# Changing an antibody Fv against a DUF2513 protein

The target is a DUF2513 domain-containing protein from Planococcaceae.

Target sequence: MENFDFHNTKQPVLSSQFLSASHRSLFFQRLNDLTSYQQISPEYQAVLFILTSDDELYEKMGPYFSSDGFRSSDLFNETDFSGGYATIARAAADLFGQDYDTSLSGLVSSLDHDLFHTFLQALIIRKYGVNG

Starting Fv, with its heavy chain (HC) and light chain (LC) each numbered sequentially: VH: QVQLVQSGAEVKKPGASVKVSCKASGYTFTDYSIHWVRQAPGQGLEWMGYIEPYGGYKNYHQNFKDRVTMTRDTSISTAYMELSRLRSDDTAVYYCARNVTIEEYFFLGSPWGQGTTVTVSS VL: DIVMSQSPSSLSASVGDRVTITCKSSQSILHPLFGKNLLAWYQQKPGKSPKLLIYWASNRASGVPDRFSGSGSGTDFTLTISSLQPEDFATYYCQQSLGQYTFGQGTKLEIK

A model of the two together, with the target as the first chain:
Amino acid sequence: MENFDFHNTKQPVLSSQFLSASHRSLFFQRLNDLTSYQQISPEYQAVLFILTSDDELYEKMGPYFSSDGFRSSDLFNETDFSGGYATIARAAADLFGQDYDTSLSGLVSSLDHDLFHTFLQALIIRKYGVNG
Amino acid sequence: QVQLVQSGAEVKKPGASVKVSCKASGYTFTDYSIHWVRQAPGQGLEWMGYIEPYGGYKNYHQNFKDRVTMTRDTSISTAYMELSRLRSDDTAVYYCARNVTIEEYFFLGSPWGQGTTVTVSS
Amino acid sequence: DIVMSQSPSSLSASVGDRVTITCKSSQSILHPLFGKNLLAWYQQKPGKSPKLLIYWASNRASGVPDRFSGSGSGTDFTLTISSLQPEDFATYYCQQSLGQYTFGQGTKLEIK
Repeated sequence: MENFDFHNTKQPVLSSQFLSASHRSLFFQRLNDLTSYQQISPEYQAVLFILTSDDELYEKMGPYFSSDGFRSSDLFNETDFSGGYATIARAAADLFGQDYDTSLSGLVSSLDHDLFHTFLQALIIRKYGVNG
Repeated sequence: QVQLVQSGAEVKKPGASVKVSCKASGYTFTDYSIHWVRQAPGQGLEWMGYIEPYGGYKNYHQNFKDRVTMTRDTSISTAYMELSRLRSDDTAVYYCARNVTIEEYFFLGSPWGQGTTVTVSS
Repeated sequence: DIVMSQSPSSLSASVGDRVTITCKSSQSILHPLFGKNLLAWYQQKPGKSPKLLIYWASNRASGVPDRFSGSGSGTDFTLTISSLQPEDFATYYCQQSLGQYTFGQGTKLEIK
């Protein structure tokens, strides 16, 4: 019976790809401010990935996310989002476990190319964690 | 070339506030965090916190959290550090520094600002 | 806070000597995702601002001579200057950047 090389049969975890050097830098900067447990939590990583990926998302979502969690109810009550930005912000809250029931058809129809790519990467991160 | 130019020396009485400026040039200001570090006379270096200039996100060291305010004005590439309720042990040189490069994040690259001496005395 | 203990606090040496400065952290400073030891070494001369020498424990910053080297991992770190030059007499600081940044107390290197 041939020896099974466990390391050679592992499927590589799909790695997330940051959109830019600035996106990666801002992500790790904010990640480093979280607790040790939160830094390895896919829920925190996925929300951080989304909110650091785009200037408008960062400005609007940033104040509502910290080591205290994601204050998504306050975010949506106090902040105006348009179109695709509203959809991806709610999707981020759903990835954090906050039950906004973002529809798949809504994601596909309302997210432009860049936001949809960002969401797909965040979904990978939520499943497997970031491989930074 | 990268430059961080700080405001001039300050003399303050206990209980007052001081606001130190740090004007950046030679790079894209919003791509890098600005950190503040102080050094009391004859003493070592003490990290105070940082501000991320694009979004204004801040992280303060716990010892300063209730007395420090870090701000920035992106239109003139300038960061500010304000320390309130000054005491004599706040007498120090206050430095600003940015991280090394966008891909070498977490470290304070050269050059730092030239330093701002703040003297707190009765 | 992660405490950084530097030793010695001062030392005297001659031009051409090899010197070693150590830095010990109160807990591991290996970043759990980034995978690097978040340890830097800085040089400071009197009246001047600090200058970055080493980052990620062992990487020389741009323009730093190869006589400066860093080593170590986890909690125990070393800065080595293999052959002292006149311009190397200064105070040296280690610094960790996992979470809230902290510096060692410094090592003053004086001419003998």

All structures and shifts in binding here are computed predictions, and none has been confirmed by measurement.

1. Does binding rise after LC S97->G and LC G99->Y in CDR-L3? No, it is predicted to fall. In the starting Fv, the backbone of LC S97 hydrogen bonds to target N32, and LC G99 just grazes the same residue. The changed Fv cannot be placed reliably on the target. A tyrosine may crowd this spot, or the new glycine may loosen the loop, but the two effects can't be separated. The starting Fv remains the parent sequence.

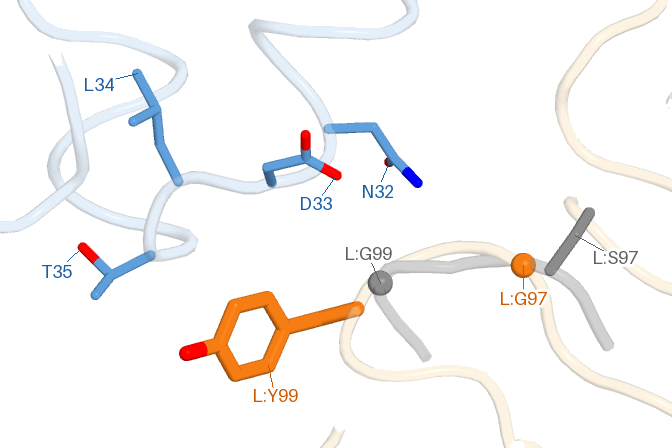
LC S97->G and LC G99->Y near target N32, D33, L34 and T35, with old side chains in gray, new ones in orange and target residues in blue. Only one of the repeated predictions is pictured each time, with dashes for its possible hydrogen bonds; the text follows the consensus of the predictions, so the two can differ.

2. Could HC I102->V in CDR-H3 give the binder a tighter hold? No, the predicted hold stays similar. Isoleucine rests against target A21, while valine, one carbon smaller, only brushes target S25. The A21 contact seems to be worth little here, and the parent sequence keeps its isoleucine.

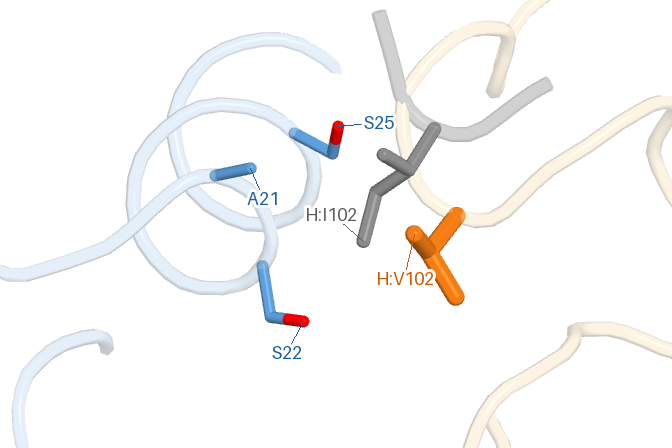
HC I102->V beside target A21, S22 and S25.

3. Is HC F106->Y in CDR-H3 something I'd regret ordering? No, it improves predicted binding. Phenylalanine lies against target F28 and N32, while tyrosine keeps only the N32 contact, so the contacts alone don't explain the gain. A ring with a hydroxyl may simply suit this partly polar patch better. HC Y106 joins the parent sequence.

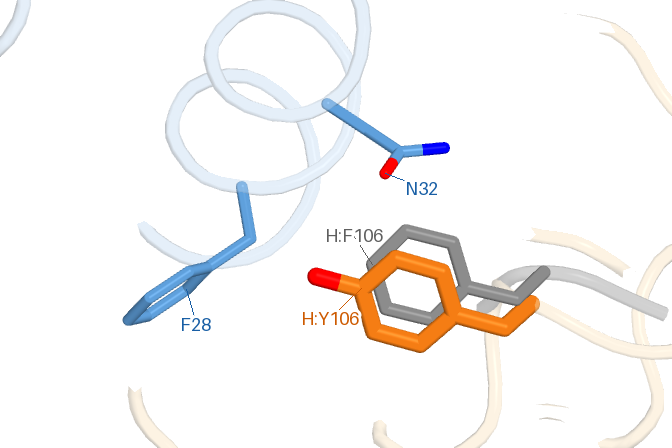
HC F106->Y beside target F28 and N32.

4. What happens to binding when the binder carries HC S33->N, HC N59->Y and LC F34->W? It is predicted to deteriorate sharply. In the parent sequence, HC S33 in CDR-H1 hydrogen bonds to target Q29, HC N59 in CDR-H2 hydrogen bonds to target D33, and LC F34 in CDR-L1 leans on target F28. The design has no dependable modelled complex. Every replacement is larger, so crowding is plausible, though no single change can be blamed. All are dropped.

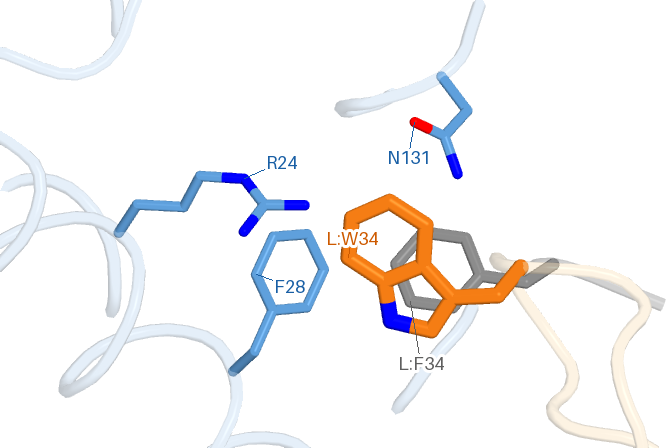
LC F34->W with target R24, F28 and N131.

5. Does binding go up with HC T101->V in CDR-H3? No, the prediction is a steep fall. The threonine has no lasting contact with the target, yet with valine the Fv's position becomes uncertain. Swapping a hydroxyl for a methyl might disturb the loop's own shape, but the contacts give no explanation. The parent sequence stands.

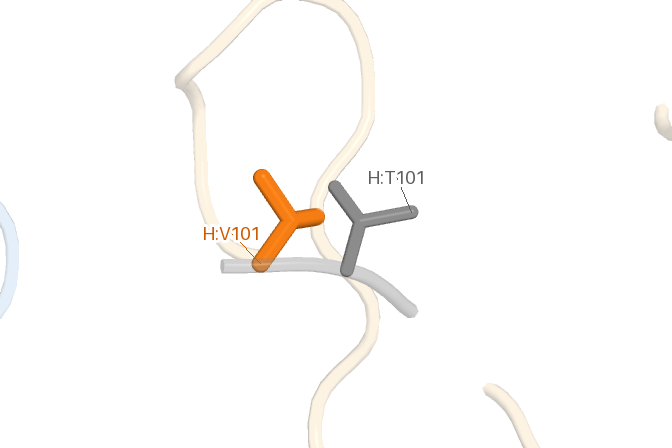
HC T101->V, with the variant laid onto the earlier design's pose and no target residue close enough to draw.

6. Could HC Y106->F with LC F34->L tighten the hold on the target? No, the modelled hold is about the same. The restored HC F106 touches target F28 and N32, and LC L34 meets target F28 as the phenylalanine did. LC H31 and LC L33 also close in on target F28, while contacts with target A21, L26 and Y58 are lost elsewhere. The gains and losses may cancel, and neither change is kept.

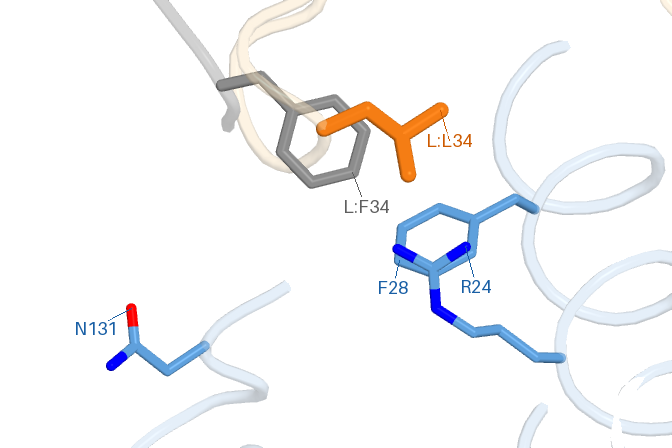
LC F34->L with target R24, F28 and N131.

7. Would I regret ordering HC E52->V with HC G55->L in CDR-H2? No, binding is predicted to improve. HC E52 touches target L26, and the valine reaches both L26 and Q29. HC G55 hardly meets target Y58, whereas leucine settles against target L26, D55 and Y58. HC Y54 trades its contacts with target D55 for packing on target S22, which also gains a hydrogen bond from the backbone of HC T30. Covering target L26 with nonpolar side chains probably helps, as may removing a negative charge from an acidic neighbourhood. The changes enter the parent sequence together and share the credit.

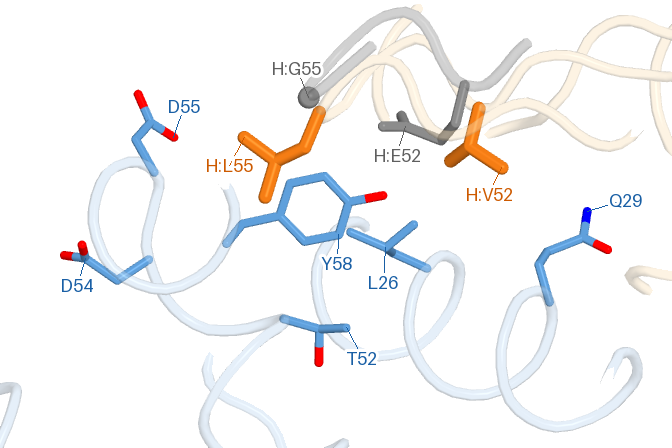
HC E52->V and HC G55->L among target L26, Q29, D55 and Y58.

8. What becomes of binding with HC D31->N, HC Y54->K and HC Y106->M, one in each HC CDR? It is expected to get much worse. HC D31 touches target A21 and hydrogen bonds to target S22, but asparagine only skims the surface. HC Y54 covers target S22, H23 and L26, which lysine gives up for a salt bridge to target D55. HC Y106, by now hydrogen bonded to the backbone of target F28 as well as touching N32, becomes a methionine with no stable contact. The salt bridge apparently can't repay the combined losses, and the design is set aside.

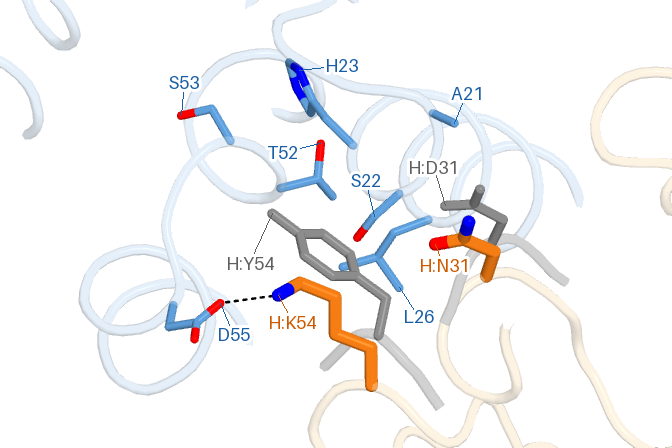
HC Y54->K and HC D31->N near target A21, S22, H23, L26 and D55.

9. Does binding rise when HC T101->V is made in the current parent sequence? No, computed binding falls a long way. Neither residue holds on to the target directly. Nearby, HC E104 gains a salt bridge to target R24, but HC Y105 loses its hydrogen bond to that arginine, HC I102 leaves target A21, and HC Y57 stops packing against target D33. This suggests an indirect effect through the shape of CDR-H3. Threonine stays.

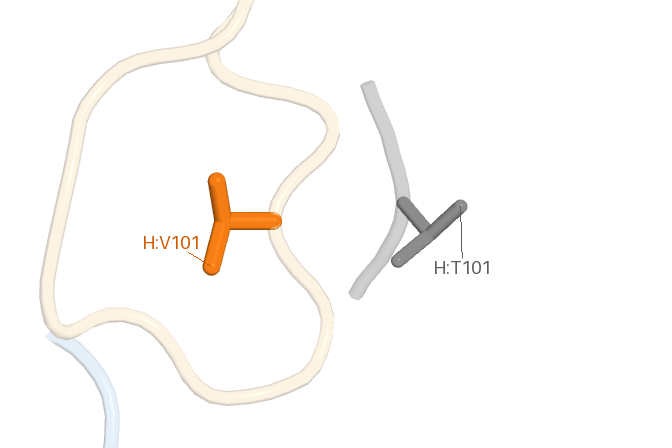
HC T101->V, with the old binder laid onto the new pose and no target residue close enough to draw.

10. Could HC S33->A, HC V100->T and LC L38->A give a tighter hold? Yes, the predicted hold is tighter. HC A33 packs against target Q29 where the serine made a hydrogen bond. HC position 100 in CDR-H3 has no steady contact either way, and LC position 38 in CDR-L1 loses a faint touch on target N32. New hydrogen bonds link HC T30 to target S22, the HC D31 backbone to target S25, and LC H31 to target N32. Smaller side chains may let the loops seat better, though no change is tested alone. All three pass into the parent sequence.

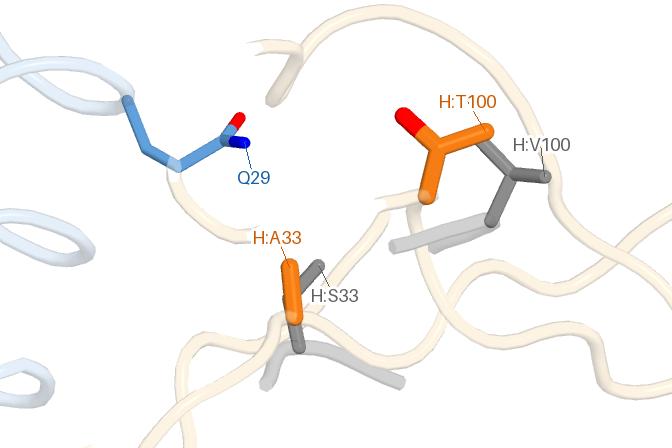
HC S33->A and HC V100->T with target Q29.

11. Is HC T101->V, now next to HC T100, an order I'd regret? Not really, as predicted binding is about level. The position still makes no steady contact, and only the packing of HC I102 on target A21 is lost. The changes from design 10 may make the loop more tolerant, which would mean the cost of this valine depends on its surroundings. It brings no gain and isn't kept.

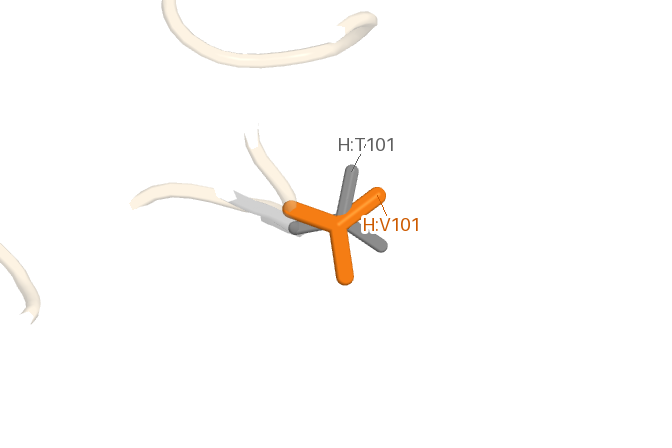
HC T101->V, with no target residue near enough to show.

12. What happens to binding when CDR-H2 carries HC Y50->I? By prediction, it stays roughly level. The tyrosine lies on target Q29 and hydrogen bonds to its backbone and to target D33. Isoleucine keeps only the packing. HC Y57 picks up a contact with target Q29, while HC A33 loses its own and the hydrogen bonds from HC D31 to target S25 and LC H31 to target N32 go. Covering Q29 may matter more here than the hydroxyl does. The parent sequence retains tyrosine.

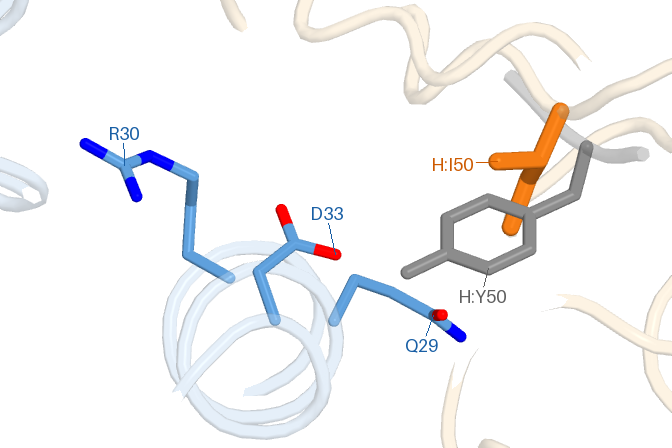
HC Y50->I beside target Q29, R30 and D33.

13. Does binding increase after HC Y57->S in CDR-H2 and LC G99->Q in CDR-L3? No, it is predicted to drop. HC Y57 spans target L26, R30 and D33 and hydrogen bonds to that aspartate, while the short serine touches and hydrogen bonds to target Y58 instead. LC Q99 finds no steady partner where glycine grazed target N32. HC Y106 also loses its bond to the target F28 backbone. Losing the broad ring is a likely cost, though the glutamine may contribute. Neither change is carried forward.

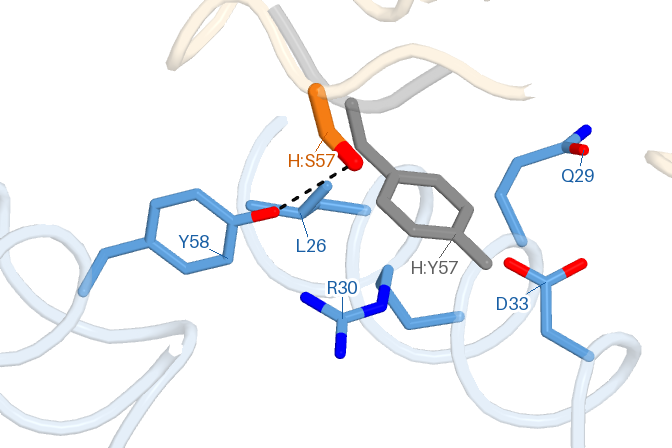
HC Y57->S among target L26, Q29, R30, D33 and Y58.

14. Could HC Y54->E in CDR-H2 and LC L33->I in CDR-L1 strengthen the hold? No, the modelled hold is far looser. Glutamate hydrogen bonds to target S22 but loses the ring's contacts with target H23 and L26, and it puts a negative charge near target D55. LC L33 nestles against target F28, V130 and N131, with a backbone hydrogen bond to N131, whereas isoleucine shifts to target L31 and Q39. HC T30 and HC D31 also lose hydrogen bonds to target S22. Repulsion and lost packing could both matter, and the parent sequence is unchanged.

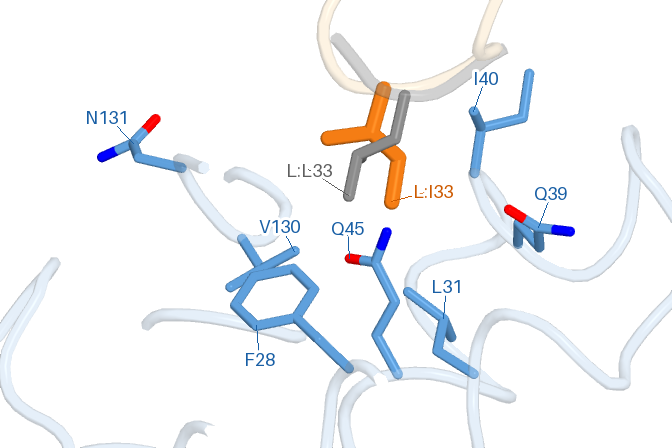
LC L33->I near target F28, L31, Q39, V130 and N131.

15. Would I be sorry to order HC A33->L, HC Y54->D and HC Y57->D? Probably, since predicted binding gets far worse. In the parent sequence, the alanine sits against target Q29, and the tyrosines cover target S22, H23, L26, R30 and D33. No trustworthy arrangement emerges for the new design. Leucine may be too large, and the aspartates replace aromatic surface with negative charge near target D55 and D33. These causes can't be told apart, and the changes are discarded.

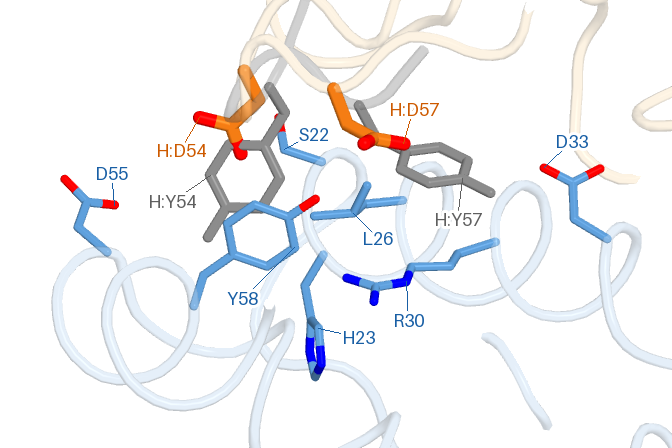
HC Y54->D and HC Y57->D, with the variant laid onto the earlier design's pose, near target S22, H23, L26, R30, D33 and D55.

The best overall is design 10, which is predicted to bind far better than the starting Fv. It carries HC S33->A, HC E52->V, HC G55->L, HC V100->T, HC F106->Y and LC L38->A.

Final sequence: VH: QVQLVQSGAEVKKPGASVKVSCKASGYTFTDYAIHWVRQAPGQGLEWMGYIVPYLGYKNYHQNFKDRVTMTRDTSISTAYMELSRLRSDDTAVYYCARNTTIEEYYFLGSPWGQGTTVTVSS VL: DIVMSQSPSSLSASVGDRVTITCKSSQSILHPLFGKNALAWYQQKPGKSPKLLIYWASNRASGVPDRFSGSGSGTDFTLTISSLQPEDFATYYCQQSLGQYTFGQGTKLEIK

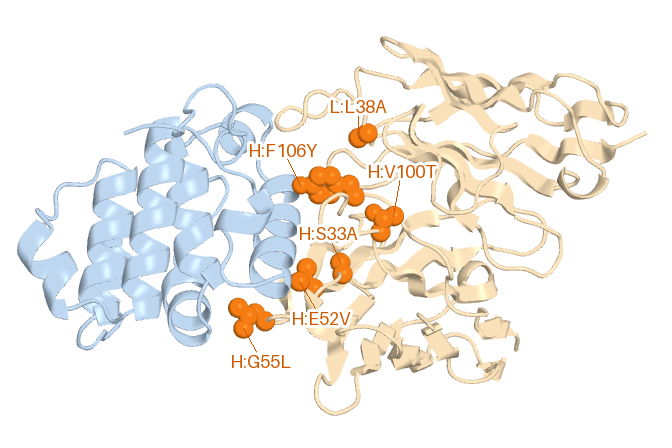
The whole final complex, with the target in pale blue, the binder in pale orange and the side chains that differ from the start as orange spheres.

The predictions favor a binder that covers the target's helical stretch from A21 to D33 with nonpolar and aromatic side chains, edged by hydrogen bonds. Around target L26, they favor HC V52 and HC L55 as a pair, flanked by tyrosines at HC 54 and 57. Target Q29 suits a small residue at HC 33 and either tyrosine or isoleucine at HC 50. Around target F28 and N32, the interface rests on HC Y105, a ring at HC 106 (tyrosine wins the direct comparison) and hydrophobic residues at LC 33 and 34. Polar partners complete it: HC T30 and HC D31 for target S22, HC Y57 and HC N59 for target D33, and LC H31 and the LC S97 backbone for target N32.

The predictions disfavor designs with a charge of either sign at HC 54, a short polar side chain at HC 57, or more bulk at HC 33 or LC 99, although each of these comes only alongside other changes. They also favor leaving threonine at HC 101, where valine is at best neutral and at worst very costly, even without a steady contact with the target.